The target is a cadmium efflux system accessory-like protein.

Target sequence: MRARDNVADASELQKHLTGDTLTVATTMLGLLADPTRLRLLAALVPTDQDVSALTTTTGAARPAVSQHLAKLRLAGLVRVRREGRRQVYALAGPHIATLITEVLHAAARHR

Starting binder: MKVKKNNPTFEFEMDATITGGYVYFDIKYGGTSIKLVAPADEAKDLMLVYKDIAENDTEQNRALLRLLIRRFRR

Modelled complex:
Amino acid sequence: MRARDNVADASELQKHLTGDTLTVATTMLGLLADPTRLRLLAALVPTDQDVSALTTTTGAARPAVSQHLAKLRLAGLVRVRREGRRQVYALAGPHIATLITEVLHAAARHR
Amino acid sequence: MKVKKNNPTFEFEMDATITGGYVYFDIKYGGTSIKLVAPADEAKDLMLVYKDIAENDTEQNRALLRLLIRRFRR
């Protein structure tokens, strides 16, 4: 088993408990604590979407969606690419997708 | 373009200048002057967030501002 190569053990997690990492992590968690931002992140789990699609999916007003997406992007939770004149948003990586999925699954267990 | 908000408990000023494909931000925050540089196509998201920070003094926005300074100060 290659545990030290492929997974974080308790020692590796303790290295992430440094001040800078904790500051970034708590900022990210604070952003997740908003229902609209969580809906936006959940909508991006199955597919990348532009702002117009996200406003339709969440029902939030476009200026608010743009503001939320800007915060999420600059905090490293989503990334953006241009396709022509469209800005298409995606989750920043598979570990963000796993985070969002697990939070929602855990919440669903408690109804 | 300039974004200014000053009150007794929160000092935040931002001046943005677009030149040569880049946006240059001069930010005054809590008595400290900070210079940030970003590609011009990132300027819109940064200005949206800075405007919200200037208009809403919350702990989340203070934390987000510190994160942005860390990421974009060069």

All structures and binding effects here are model predictions, and experiments might show otherwise.

The first design carries p.Leu48Ile in binder helix 1, where Leu48 makes a backbone hydrogen bond to target Gln67. Predicted binding vs. the starting binder: stronger. Ile48 rests against target Gln67 and Ala70, so its branched side chain probably fits this helical surface better. The variant becomes the parent sequence, which is replaced only when a design improves on it.

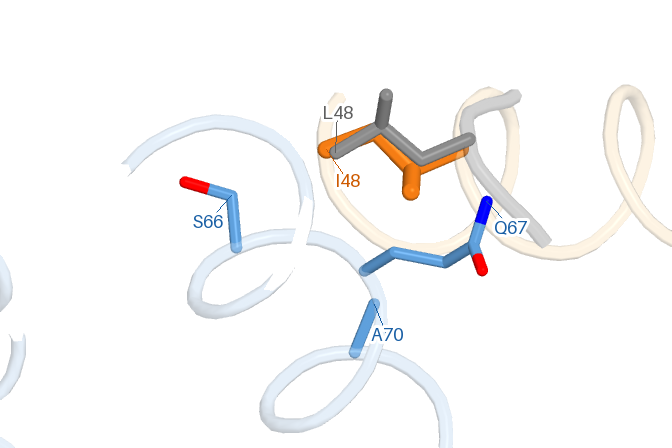
The p.Leu48Ile swap, old side chain gray and new orange, with target Ser66, Gln67 and Ala70 in blue. These views use one predicted model apiece and draw its polar contacts as dashes; the discussion ignores those that don't recur across predictions.

Next, p.Val49Gln in helix 1 is paired with p.Leu64Tyr in helix 2. Val49 touches target Ala70, Lys71 and Leu74, while Leu64 touches target Lys71. The predicted outcome is a loss of binding. Both new residues hydrogen-bond to target Lys71, and Tyr64 reaches target Leu31, but Gln49 gives up target Ala70 and Leu74. Binder Ile48 and Asp52 also lose packing. The polar contacts may not repay the lost hydrophobic fit.

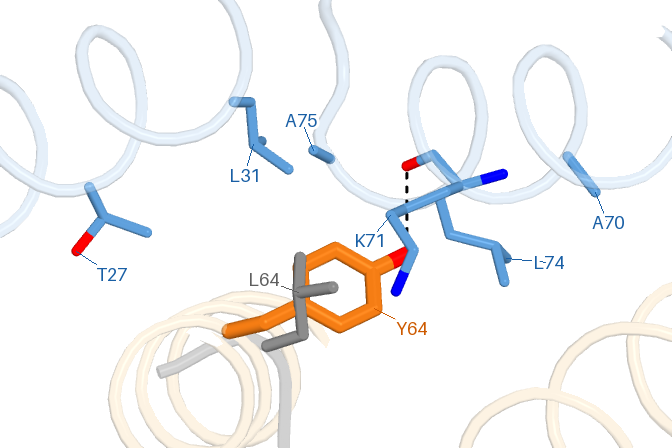
The p.Leu64Tyr swap with target Leu31, Lys71 and neighbors.

The swap p.Asp52Ala removes a helix 1 carboxylate that hydrogen-bonds to target Gln67 and forms a salt bridge with target Lys71. Built from the parent sequence, this variant is modelled as much the weaker binder. It cannot be placed reliably on the target, which suggests that those polar contacts anchor the helix.

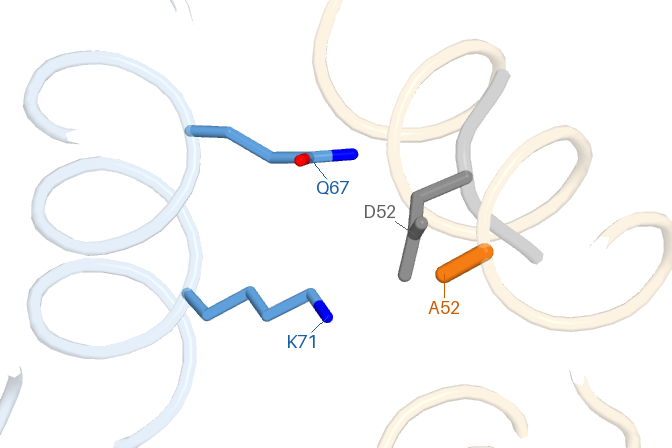
The p.Asp52Ala swap with target Gln67 and Lys71.

Another design combines p.Glu42Arg in helix 1 and p.Arg70Tyr in helix 2, replacing the salt-bridge partners of target Arg73 and Asp20, respectively. In the prediction, the binder appears to hold about as tightly as the parent sequence, which is retained. Arg42 sits near the like-charged target Arg73, and Tyr70 lies against target Asp20. Neither bridge seems essential, perhaps because water screens these charges.

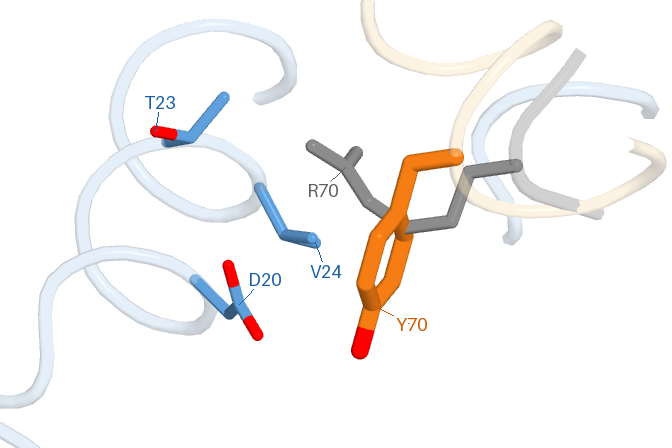
The p.Arg70Tyr swap with target Asp20, Thr23 and Val24.

With p.Val49Tyr, an aromatic ring replaces the valine that meets target Ala70, Lys71 and Leu74. Binding is expected to deteriorate sharply. No dependable binding arrangement emerges. Taken with the glutamine design, this suggests a site suited to a compact, nonpolar side chain.

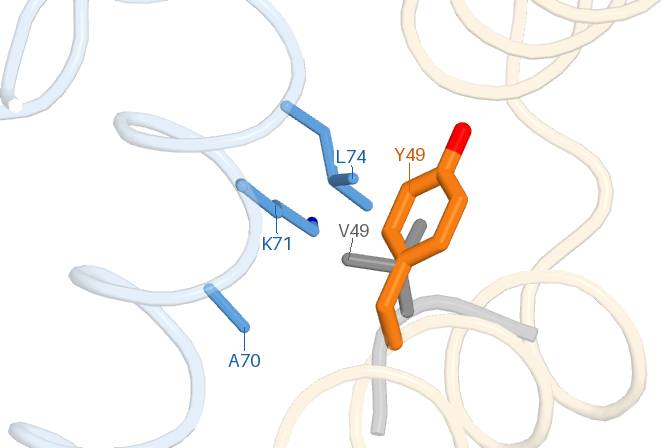
The p.Val49Tyr swap with target Ala70, Lys71 and Leu74.

In helix 2, p.Leu64Pro changes a contact with target Lys71, and p.Leu67Phe changes the leucine touching target Thr27 and Ala75. Computed binding vs. the parent sequence: far weaker. The complex is too uncertain to read contacts from. Proline may distort the helix, phenylalanine may crowd the interface, or both.

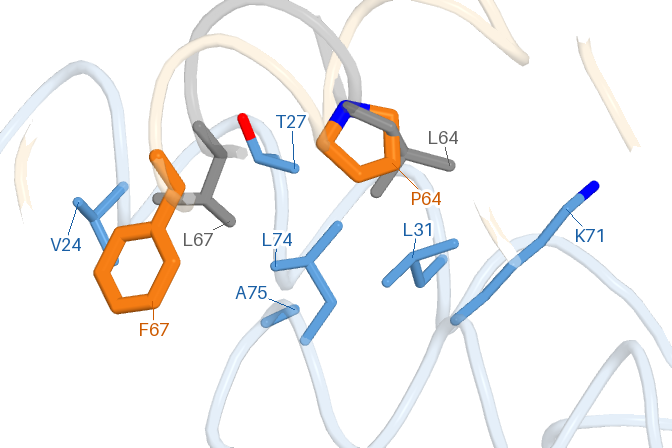
The p.Leu64Pro and p.Leu67Phe variant laid onto the parent's pose, with target Thr27, Lys71 and Ala75.

The swap p.Leu64Tyr now appears alone, again replacing the leucine against target Lys71. The computed outcome is no real change in binding, and the swap is not kept. Tyr64 adds contact with target Leu31 and a hydrogen bond to the target Lys71 backbone. Binder Phe72 gains packing against target Leu74, while binder Asp52 loses it against target Lys71. Since tyrosine is tolerated, p.Val49Gln probably drove the earlier pair's loss.

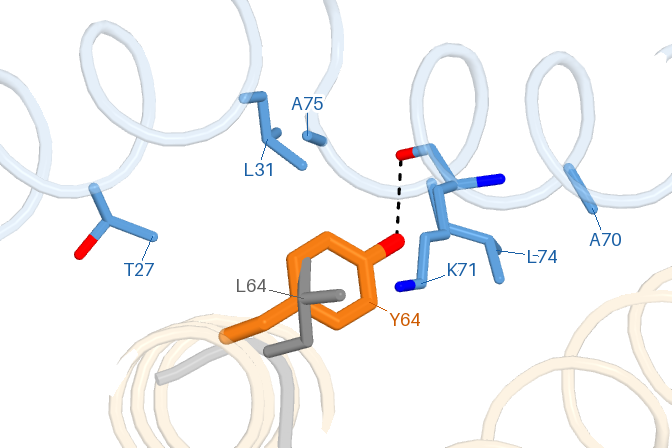
The lone p.Leu64Tyr swap with target Leu31, Lys71 and Leu74.

The pair p.Ile48Arg and p.Leu68Phe alters both helices: Ile48 touches target Gln67 and Ala70, and Leu68 touches target Leu74. Compared with the parent sequence, the variant is predicted to be a much weaker binder. Its position on the target is unresolved. A long, charged arginine or a bulky ring could each upset close aliphatic packing.

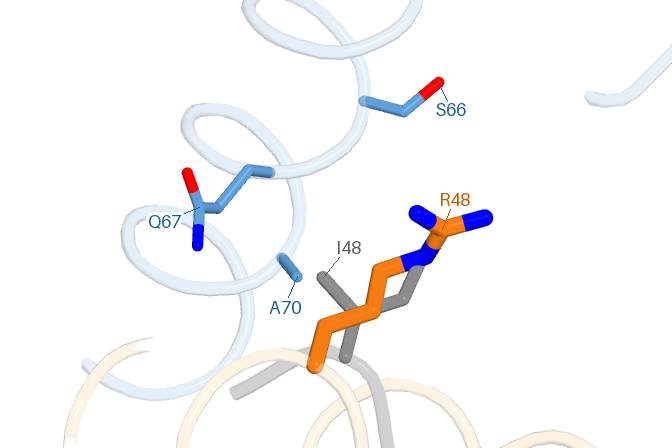
The p.Ile48Arg swap with target Ser66, Gln67 and Ala70.

Next come p.Ile48Asn, facing target Gln67 and Ala70, and p.Leu67Trp, facing target Thr27 and Ala75. With these, the modelled binder appears to bind far less tightly. No credible complex results. Lost hydrophobic surface at binder position 48 and excess bulk at 67 are both plausible causes.

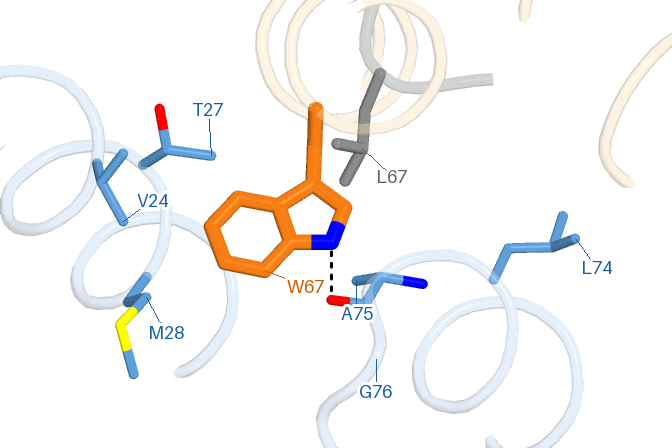
The p.Leu67Trp swap with target Val24, Thr27 and Ala75.

Within helix 1, p.Glu42Gln neutralizes a salt-bridge partner of target Arg73, and p.Ile48Tyr enlarges the residue against target Gln67 and Ala70. Predicted binding deteriorates greatly, and the binder's placement is uncertain. Because an earlier design tolerates charge reversal at binder position 42, the tyrosine is the likelier cause.

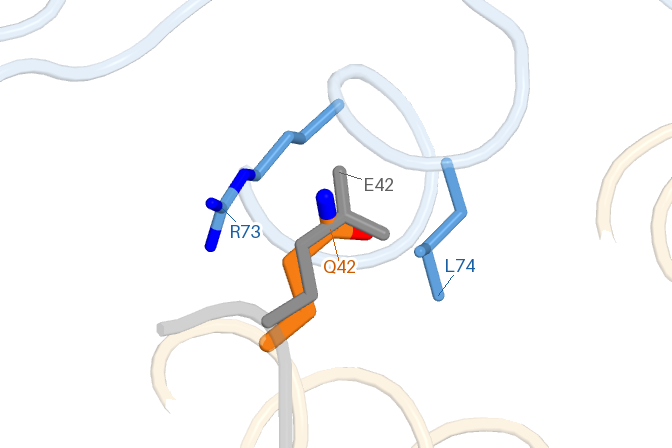
The p.Glu42Gln swap with target Arg73 and Leu74.

The swap p.Thr32Glu, at a strand 4 position without stable target contact, accompanies p.Leu68Ile, which faces target Leu74. Modelled binding vs. the parent sequence: about equivalent, so neither is kept. Ile68 still touches target Leu74, suggesting that a similar aliphatic side chain suffices. Binder Asp45 trades target Ala70 and Arg73 for target Ser66, and binder Asp41 gains a salt bridge to target Arg82.

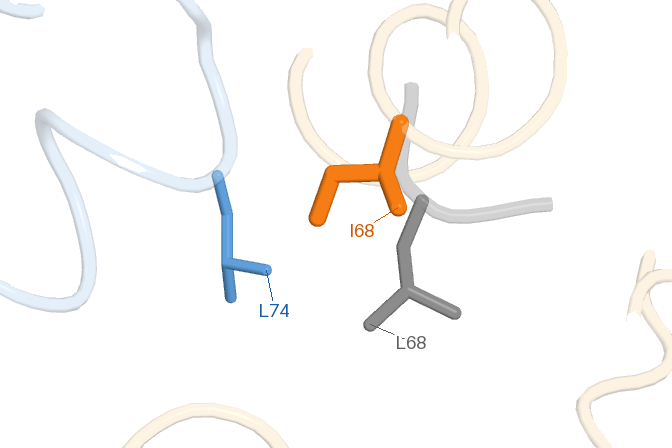
The p.Leu68Ile swap with target Leu74.

Together, p.Leu64Ile and p.Leu68Asp replace the helix 2 leucines against target Lys71 and Leu74, respectively. The predicted outcome is a large loss of binding. There is no trustworthy bound structure. Placing a carboxylate against target Leu74 is probably costly, though Ile64 may contribute.

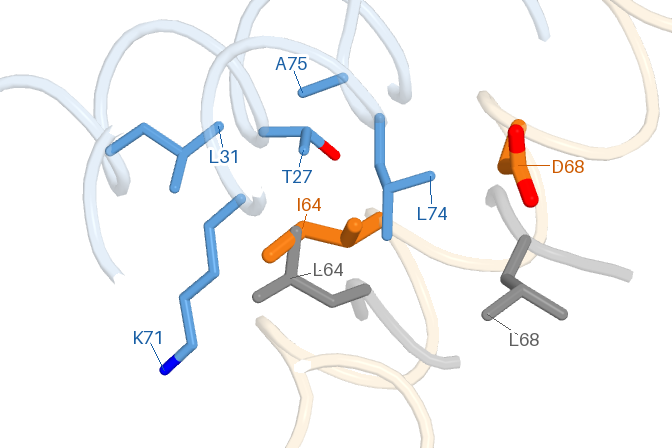
The p.Leu64Ile and p.Leu68Asp swaps with target Lys71, Leu74 and neighbors.

Both p.Leu46Phe in helix 1 and p.Leu68Pro in helix 2 change residues that touch target Leu74. The double variant is computed to be a far weaker binder than the parent sequence. Phe46 keeps its contact, but Pro68 meets target Asp20 and Val24 instead. Proline may disturb helix 2 and shift how it docks, although its effect is not isolated.

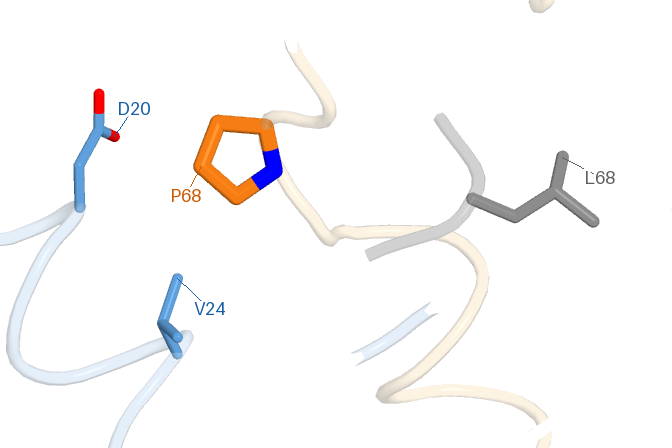
The p.Leu68Pro swap with target Asp20 and Val24, the old binder laid onto the new pose.

In helix 2, p.Glu59Pro is combined with p.Gln60Glu. Glu59 has no lasting target contact, whereas Gln60 touches target Leu31 and hydrogen-bonds to target Arg37 and the target Gly30 backbone. With these swaps, the binder is predicted to bind much more tightly. Glu60 stays against target Leu31 and forms salt bridges with target Arg37 and Lys71, though binder Asp52 loses its packing on that lysine. Charge complementarity is the likely reason, but Pro59, still off the interface, might help by stiffening the early part of the helix. Both swaps enter the parent sequence.

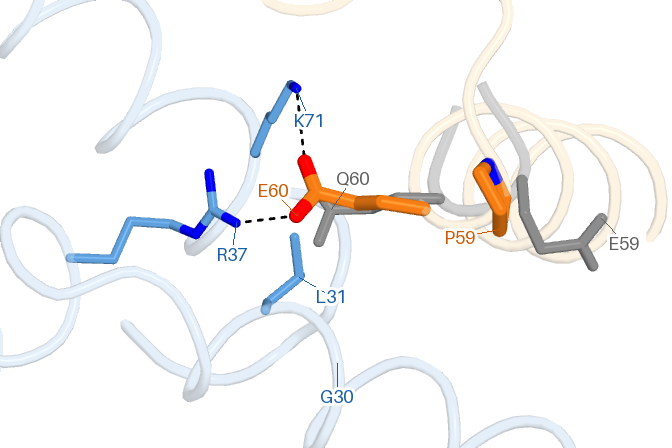
The p.Glu59Pro and p.Gln60Glu swaps with target Gly30, Leu31, Arg37 and Lys71.

Also in helix 2, p.Asn61Glu and p.Arg71Val replace residues that hydrogen-bond to target Lys71 and the target Leu74 backbone, respectively. Binder Arg71 also lies near the like-charged target Arg73. Binding is expected to deteriorate markedly. Glu61 forms a salt bridge with target Lys71, but binder Glu60 loses its own bridge there and its contact with target Leu31. Val71 makes no consistent contact. Competition between the acids, the missing backbone hydrogen bond, or both may be responsible.

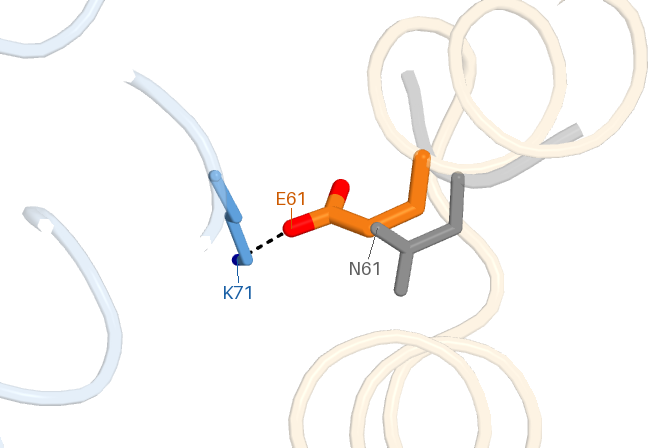
The p.Asn61Glu swap with target Lys71.

The loop swap p.Ala16Pro, at a position with no regular target contact, comes with p.Ala63Ser in helix 2, where alanine only grazes target Thr27. Predicted binding vs. the parent sequence: stronger. Ser63 hydrogen-bonds to target Thr27, a plausible source of the gain, although Pro16 could act indirectly. Target Arg73 gains a backbone hydrogen bond with binder Asp41, while losing its bridge to binder Glu42 and its packing with binder Asp45. Both swaps are carried forward.

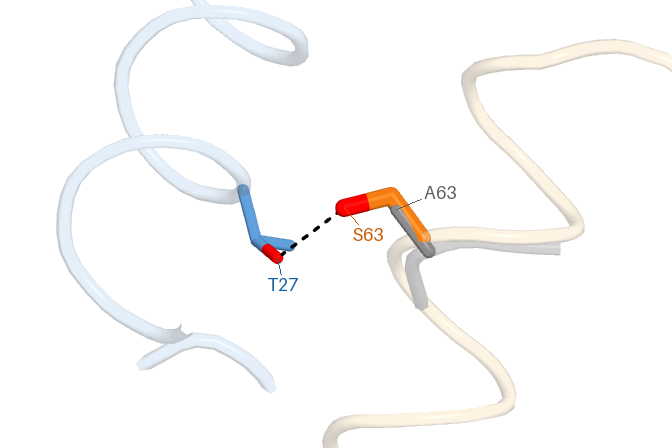
The p.Ala63Ser swap with target Thr27.

The swaps p.Lys5Arg, in a loop, and p.Thr32Lys, in strand 4, change residues without persistent target contacts. The modelled outcome is no real change in binding. Neither new residue engages the target, which probably explains the result, and neither is kept.

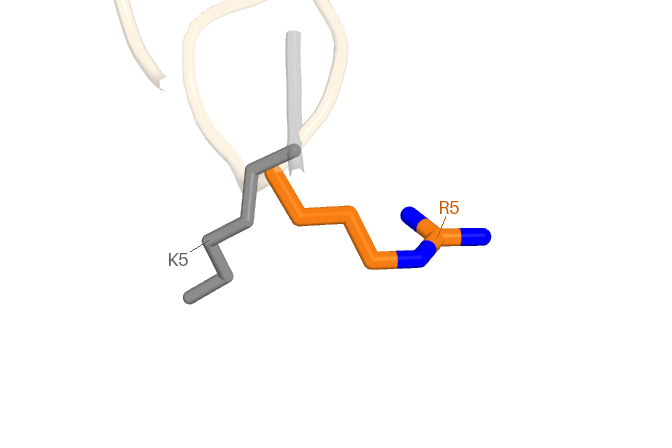
The p.Lys5Arg swap, with no target residue near enough to draw.

The best design overall carries p.Ala16Pro, p.Leu48Ile, p.Glu59Pro, p.Gln60Glu and p.Ala63Ser. It has a confidently modelled interface and is predicted to bind far better than the starting binder.

Final binder: MKVKKNNPTFEFEMDPTITGGYVYFDIKYGGTSIKLVAPADEAKDLMIVYKDIAENDTPENRSLLRLLIRRFRR

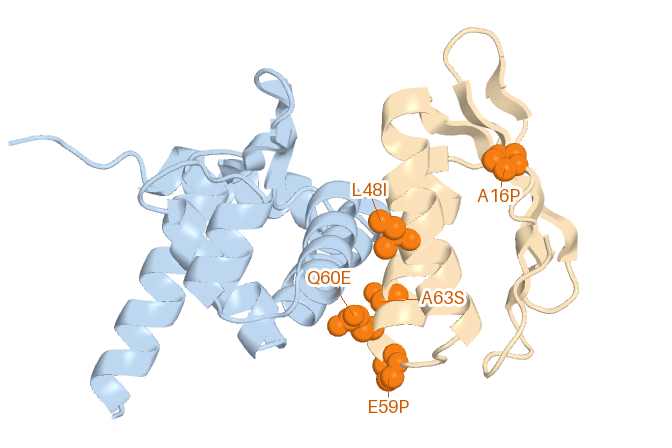
The final complex, with the target pale blue, the binder pale orange and side chains that differ from the start as orange spheres.

The predictions favor a binder whose two helices present aliphatic side chains to the target surface around Ala70, Lys71 and Leu74. Binder Leu46, Ile48, Val49, Leu64 and Leu68 supply this packing, and Leu67 extends it to target Val24 and Thr27. Binder position 64 also accepts tyrosine, and 68 accepts isoleucine.

Around that core, they favor well-placed polar groups: binder Asp52 against target Lys71, binder Glu60 between target Arg37 and Lys71, and a small hydroxyl at binder position 63 for target Thr27. Binder Asp45, Asn61 and Arg71 add polar contacts to target Arg73, Lys71 and the Leu74 backbone, respectively. The salt bridges from binder positions 42 and 70 seem dispensable.

On the binder, the predictions disfavor removing the Asp52 carboxylate or putting a large or polar residue at 49. With less certainty, because the swaps come in pairs, they also disfavor polar or bulky residues at 48, aromatics at 67, proline at 64 or 68, a charge at 68, and an extra acid at 61 combined with the loss of Arg71.